The target is a calcineurin-like phosphoesterase domain-containing protein from Deinococcus.

Target sequence: MIARVRQLVESHRATALRGNHDQMLIDATLHGQGHALWEMNGGDTTTDSYYGDYAALLADAQWMDEHLLPHTTIGSTLYAHAMRPDPTGHDQDAHLWGRPDGETPFHPLPPGVTHSVHGHTVMRYGPVAHQLTDRTVAWFIDTGAVFFGTLTALDTATWTPATIQLPAPHPIRVTP

Starting minibinder: MKKRKFRLVLPLPFNDLDEDDEEARRRAGFPSFPIGLVINMEREEGEMSLEDFLRNVKNFLSQ

The two are predicted to dock like this:
Amino acid sequence: MIARVRQLVESHRATALRGNHDQMLIDATLHGQGHALWEMNGGDTTTDSYYGDYAALLADAQWMDEHLLPHTTIGSTLYAHAMRPDPTGHDQDAHLWGRPDGETPFHPLPPGVTHSVHGHTVMRYGPVAHQLTDRTVAWFIDTGAVFFGTLTALDTATWTPATIQLPAPHPIRVTP
Amino acid sequence: MKKRKFRLVLPLPFNDLDEDDEEARRRAGFPSFPIGLVINMEREEGEMSLEDFLRNVKNFLSQ
């Protein structure tokens, strides 16, 4: 629930990043844009979770638009939902929608930044660290918690991942 | 001396899941929000395993 994230952010215990689904929600609810794209990506399920309280949905969208960072640098590490942001600002999709394809070069990090950390693209066999030719490292730590029940976090002081397994849904058996 | 530690908890990007997979998410108890978190926590080494800390964060977010 967004209320728990808000508690952490407003108490300065966490910094929250904007993902592609967050941007779709903001665009559809506050700016009247991309409603079809949002519905295709679970927007109706999100709306239903508010039980017809549209004012609460708008208040959460407004909070998200004001407080979710598109990307951020803390110490020597850049954090972005999808891929490294375009430093020119011309490509606004990379940090929200980008995926590693093995052919497109990564955008450069700012001077003094040595690592970046990402989700969005699911790593089936655990978190991955890519050492790039510029000697920076990109971590991909999304392990598919929704689809596979595998939730991963990364300790950026030690570069140590931690993974937990969530309970999987059990099929209902109809047997005598 | 205490060391500052930053932990990143990225809740799910929306995979190519249909509406039926939303029901599976609810049963698993995972929070339905696609927000990446960078948690600014002071924590002494050895105080709690990273797995136990991640489970506590997940449980807090799921309330």

All structures and binding effects described here, however plausible, are computed predictions and have not been measured.

The first variant puts alanine in place of binder Phe33, a loop residue with no lasting contact with the target. Predicted affinity is essentially unchanged, and the starting design remains the baseline. Ala33 only grazes target Asp22. The aromatic ring apparently contributes little in this pose, so its removal costs little.

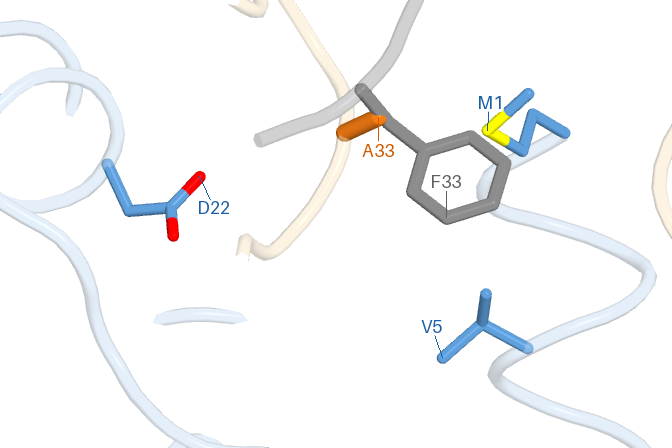
Alanine in place of binder Phe33 near target Met1, Val5 and Asp22, with the old side chain gray, the new one orange and target residues blue. In every panel, a dashed line is a polar contact in that particular model; only those that persist from model to model count as bonds in the text.

The next variant has glutamate in place of binder Pro34, a loop residue resting against target His21. The change is predicted to improve binding, and it enters the baseline. Glu34 keeps the His21 contact, lies against and hydrogen-bonds to target His81, and forms a backbone hydrogen bond to target Asp22. The pose shifts, with binder Phe30 leaving target Val146 for Asn41 and Gly42. Proline has no amide hydrogen and restricts the backbone, so replacing it probably lets the loop settle against this polar patch.

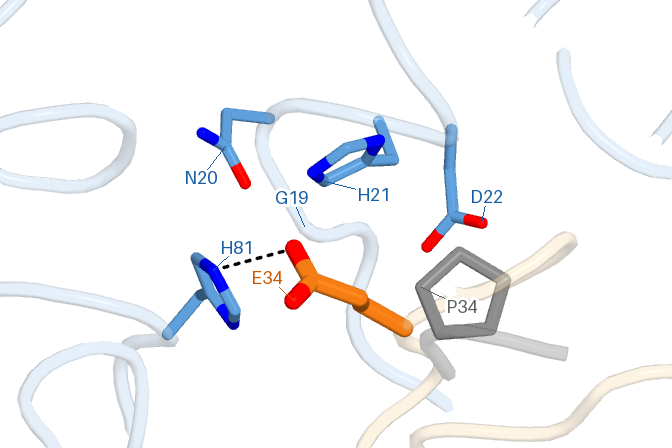
Glutamate in place of binder Pro34, beside target Gly19, Asn20, His21, Asp22 and His81.

In the binder's second helix, proline is tried in place of Leu61, which contacts target Arg4 and Val5. Predicted affinity is lower, so leucine stays. Pro61 makes only glancing contact with target Arg4 and Arg13, and the binder moves, its Pro11 losing target Ile141 and Asp142. Proline likely both disturbs the helix and removes useful nonpolar surface.

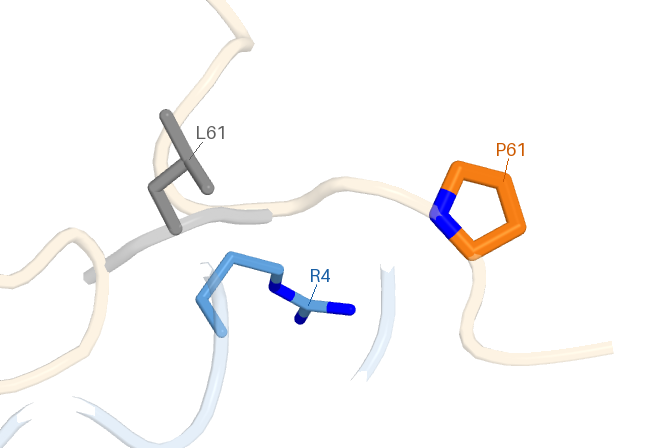
Proline in place of binder Leu61 near target Arg4, with the old binder laid onto the new pose.

Binder Ile39, in the second strand, only brushes target Arg13 and Ala14. With glutamate in its place, predicted affinity is much lower, and the variant is dropped. Glu39 brushes the same residues, while the pose shifts and binder Pro13 loses target Ala145 and Val146. The local contacts do not explain so large an effect. Perhaps the branched, hydrophobic isoleucine supports the binder's own strand and fold.

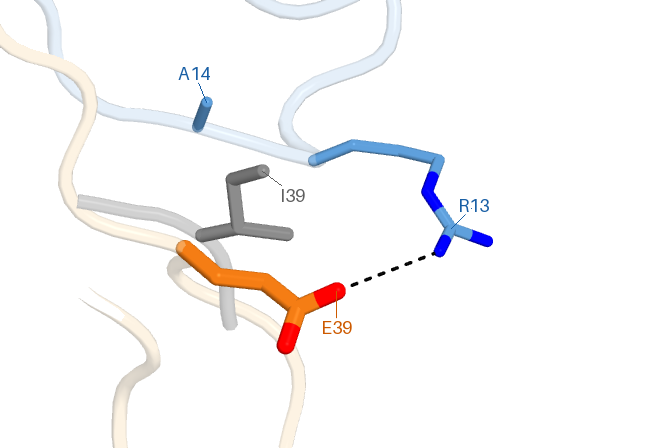
Glutamate in place of binder Ile39, beside target Arg13 and Ala14.

One variant combines methionine in place of binder Leu8 with lysine in place of binder Arg25. Leu8, in the first strand, sits against target Ala153, while Arg25, in the first helix, skims target His170 and Ile172. Together the changes leave predicted binding about the same, and neither is kept. Met8 lightly touches target Ala153 and Leu154, and Lys25 has no persistent contact. Both changes preserve the general character of the side chain, which may explain the tolerance, though their separate effects are unknown.

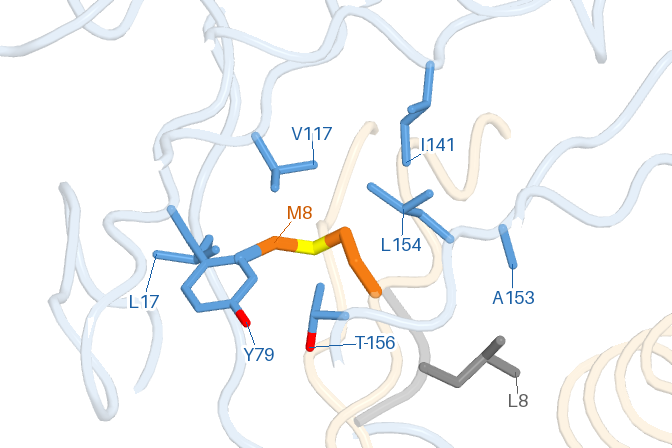
Methionine in place of binder Leu8, with target Leu17, Tyr79, Val117, Ile141, Ala153, Leu154 and Thr156.

Aspartate in place of binder Glu34 shortens the side chain that meets target His21 and His81 and hydrogen-bonds to the latter. Predicted affinity holds steady, and glutamate is retained. Asp34 still contacts both histidines and keeps the backbone bond to target Asp22. It gives up the His81 hydrogen bond but reaches target Gly19 and bonds to the backbone of His21 and Asp22. These gains may be offset by bringing its negative charge close to that of Asp22.

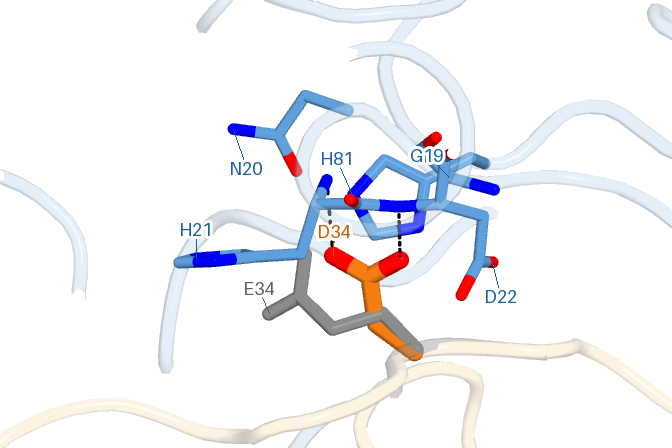
Aspartate in place of binder Glu34, among target Gly19, Asn20, His21, Asp22 and His81.

Binder Ile35, in the second strand, leans on target Leu68 and makes a backbone hydrogen bond to target Asp22. Histidine in its place is predicted to impair binding and is not adopted. His35 lies against Asp22 and hydrogen-bonds to it, but the Leu68 contact is gone. A polar bond seems to be a poor exchange for hydrophobic packing here.

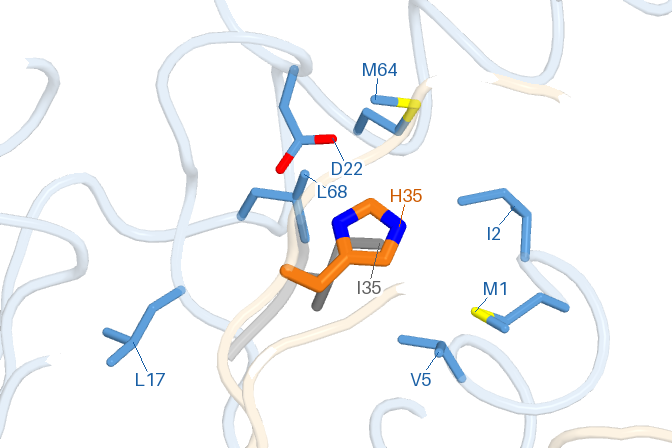
Histidine in place of binder Ile35, with target Met1, Ile2, Val5, Leu17, Asp22, Met64 and Leu68.

Methionine in place of binder Glu34 removes the charge from the residue that contacts target His21 and hydrogen-bonds to His81. Predicted affinity scarcely moves, and the baseline stands. Met34 lies against both histidines, keeps the backbone bond to target Asp22 and adds one to the backbone of Gly19. Since glutamate, aspartate and methionine fare alike, the advantage over proline probably comes from the available backbone and the histidine contacts, with no need for a negative charge.

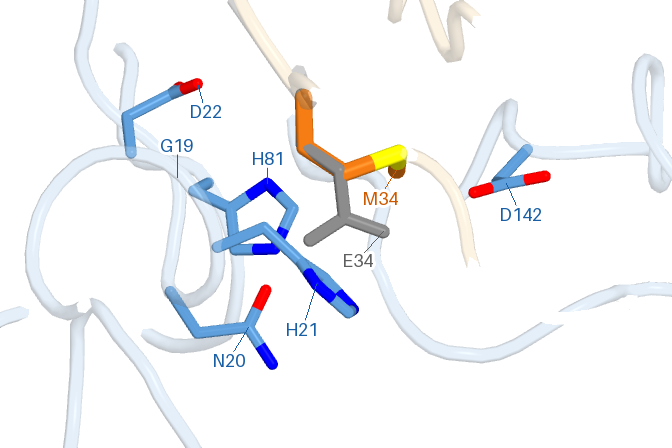
Methionine in place of binder Glu34, with target Gly19, Asn20, His21, Asp22, His81 and Asp142.

Another variant carries lysine in place of binder Ile35, the partner of target Leu68 and, through its backbone, of Asp22. This is predicted to impair binding severely, and isoleucine remains. Lys35 loses both interactions and merely grazes target Asp22 and His81 as the pose shifts. Despite the acidic residue nearby, no salt bridge forms with it. A charged side chain is probably costly to accommodate in a site suited to a nonpolar one.

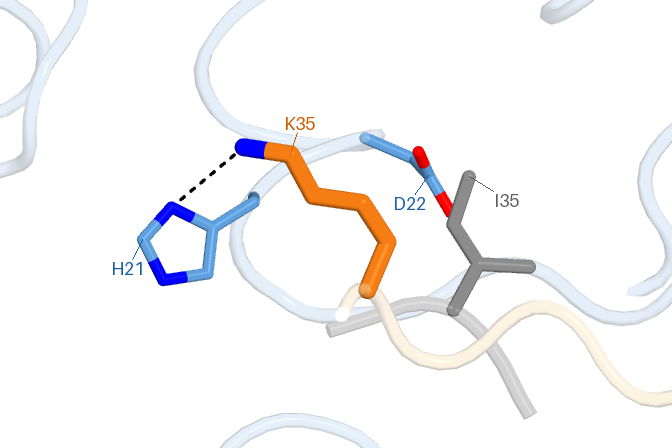
Lysine in place of binder Ile35 near target His21 and Asp22, with the old binder laid onto the new pose.

In the binder's first helix, asparagine goes in place of Ala24, which has no stable contact with the target. The change is predicted to be neutral and is not carried forward. Asn24 finds no regular partner either, suggesting that this position lies outside the working interface.

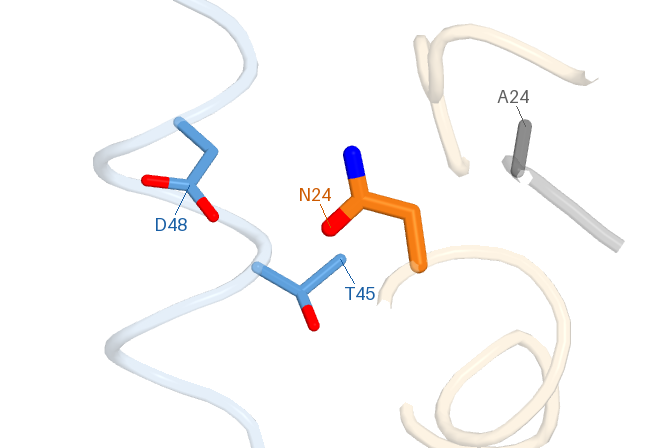
Asparagine in place of binder Ala24, with target Thr45 and Asp48 and the old binder laid onto the new pose.

Glutamine in place of binder Ile35 sets a neutral, polar side chain where isoleucine meets target Leu68 and bonds through its backbone to Asp22. Predicted affinity falls, and the variant is set aside. Gln35 preserves both interactions and adds a side-chain hydrogen bond to Asp22, yet the pose shifts and binder Phe6 loses target Asp155. Taken with histidine and lysine, this suggests that reaching Leu68 is not enough and that the side chain should be hydrophobic.

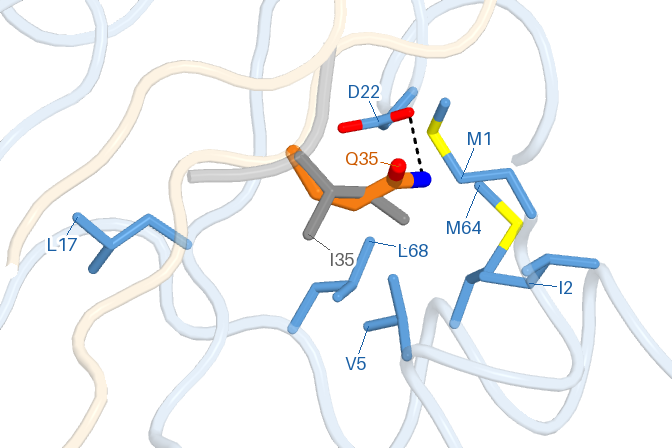
Glutamine in place of binder Ile35, with target Met1, Ile2, Val5, Leu17, Asp22, Met64 and Leu68.

Binder Phe60, in the second helix, spans Arg4, Gln7 and Leu8 of a target helix. Leucine in its place gives a far lower predicted affinity, so phenylalanine is kept. Leu60 reaches only Arg4. The binder also shifts, breaking the backbone hydrogen bond between its Val9 and target Leu154. The broad aromatic ring likely covers this surface in a way that leucine cannot, and may help hold the overall pose.

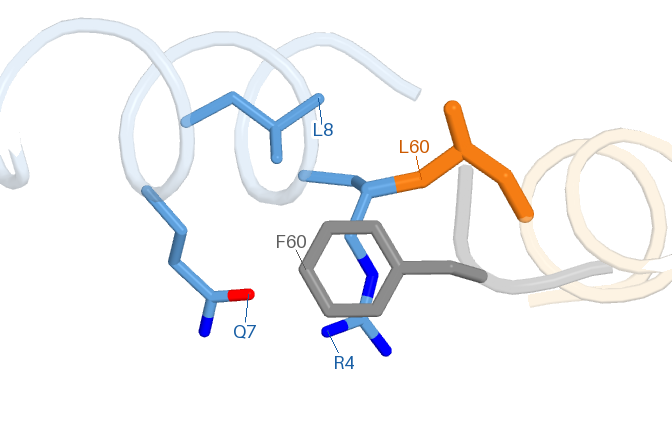
Leucine in place of binder Phe60, facing target Arg4, Gln7 and Leu8.

Next comes leucine in place of binder Gly36, a second-strand residue whose backbone hydrogen-bonds to that of target Leu17. Predicted affinity is higher, and this variant, which also carries Glu34, becomes the baseline. Leu36 maintains the bond and lays its side chain against Leu17. Nearby, binder Glu34 gains backbone bonds to target Gly19 and His81, and binder Ile35 contacts target Ala16. Leucine probably fills space that glycine left empty, and its greater preference for strand geometry may steady the pairing.

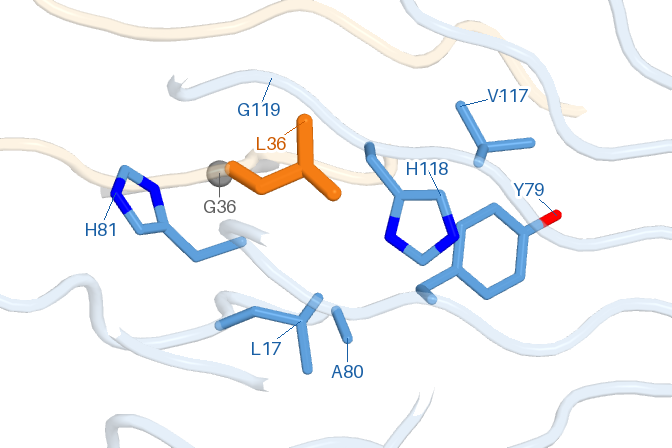
Leucine in place of binder Gly36, among target Leu17, Tyr79, Ala80, His81, Val117, His118 and Gly119.

Tryptophan in place of binder Leu8 enlarges the side chain that rests on target Ala153. It is predicted to impair binding and is discarded. Trp8 instead lies against target Asp155 and hydrogen-bonds to it, while binder Phe6 loses its own contact with that residue. The bulky ring may not fit where leucine sat, whereas the slimmer methionine was tolerated in the earlier paired change.

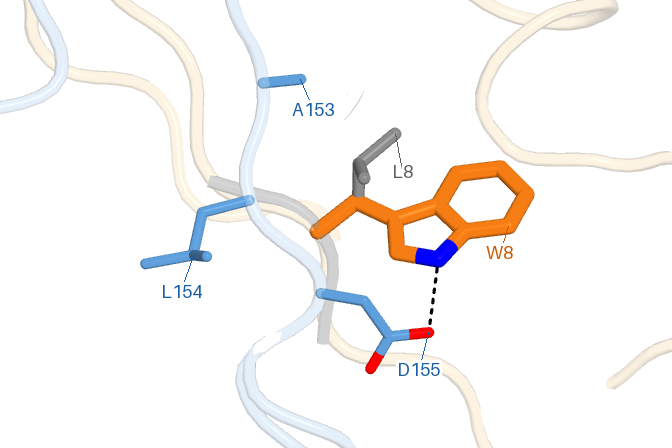
Tryptophan in place of binder Leu8, beside target Ala153, Leu154 and Asp155.

Further along the binder's first strand, isoleucine is tried in place of Leu10, which also contacts target Ala153. No appreciable difference in binding is predicted, and leucine stays. Ile10 touches both Ala153 and Leu151 of the target. This nonpolar patch appears to accept either branching pattern in a side chain of this size.

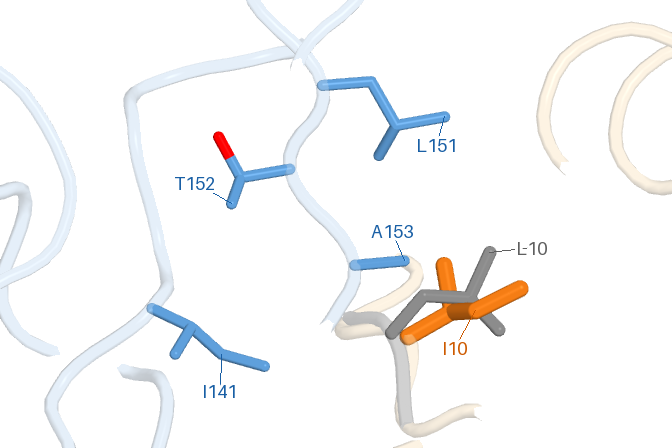
Isoleucine in place of binder Leu10, with target Ile141, Leu151, Thr152 and Ala153.

Alanine in place of binder Phe60 removes the ring that covers target Arg4, Gln7 and Leu8. Predicted affinity drops, and the baseline is unchanged. Ala60 hardly reaches Arg4, and binder Leu61 loses that residue too. New salt bridges, from binder Arg4 to target Asp155 and from binder Arg27 to target Asp44, do not make up the difference. This again points to the value of the ring. The predicted loss is smaller than with leucine, but the baselines differ, so the comparison is indirect.

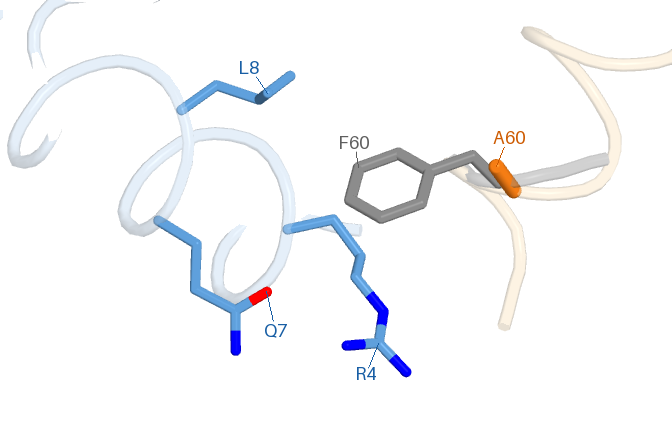
Alanine in place of binder Phe60, facing target Arg4, Gln7 and Leu8.

A paired variant has glycine in place of binder Ala28, a loop residue just brushing target Thr45, and isoleucine in place of binder Phe53, a second-helix residue with no sustained target contact. The pair is predicted to improve binding, and both changes are kept. Neither new residue touches the target consistently, so direct contacts do not explain the gain, and neither can be credited alone. A salt bridge appears between binder Arg4 and target Asp155, but it also arose in variants with lower predicted affinity. An effect on the binder's own loop flexibility or packing is possible.

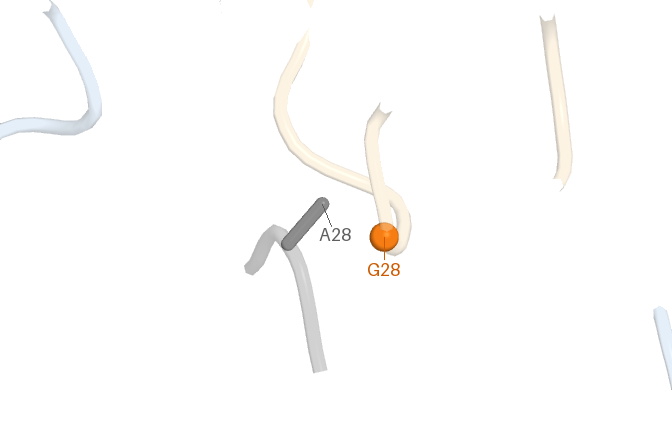
Glycine in place of binder Ala28, with the old binder laid onto the new pose and no target residue close enough to be drawn.

This last variant is the best design overall, carrying Gly28, Glu34, Leu36 and Ile53. Its predicted affinity is far higher than that of the starting design, and its interface is modelled with confidence.

Final sequence: MKKRKFRLVLPLPFNDLDEDDEEARRRGGFPSFEILLVINMEREEGEMSLEDILRNVKNFLSQ

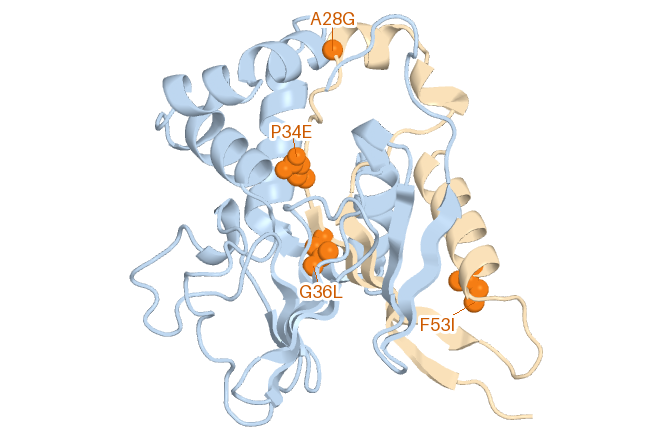
The whole final complex, with the target pale blue, the binder pale orange and the side chains that differ from the start as orange spheres.

For this target, the predictions favor backbone pairing reinforced by hydrophobic side chains. Binder residues 36, 38 and 40 hydrogen-bond to the backbone of target Leu17, Thr15 and Arg13, while binder Arg7 and Val9 do the same with target Thr156 and Leu154. Leucine is preferred to glycine at binder position 36, where it meets target Leu17 and His118. Position 35 favors isoleucine against target Ala16 and Leu68, and position 34 accepts acidic or nonpolar residues that offer a backbone amide and reach target His21 and His81. Binder positions 8 and 10 suit medium-sized nonpolar side chains over target Ala153. The binder's second helix needs the ring of Phe60, together with Leu61, against the target helix bearing Arg4. Its Leu50 and Leu54 also cover the surface around target Ala162, although neither was varied.

The predictions disfavor proline at binder positions 34 and 61, polar or charged side chains at 35, glutamate at 39, tryptophan at 8 and smaller replacements for Phe60. In these models, an added hydrogen bond or salt bridge does not compensate for the loss of a well-fitting hydrophobic side chain.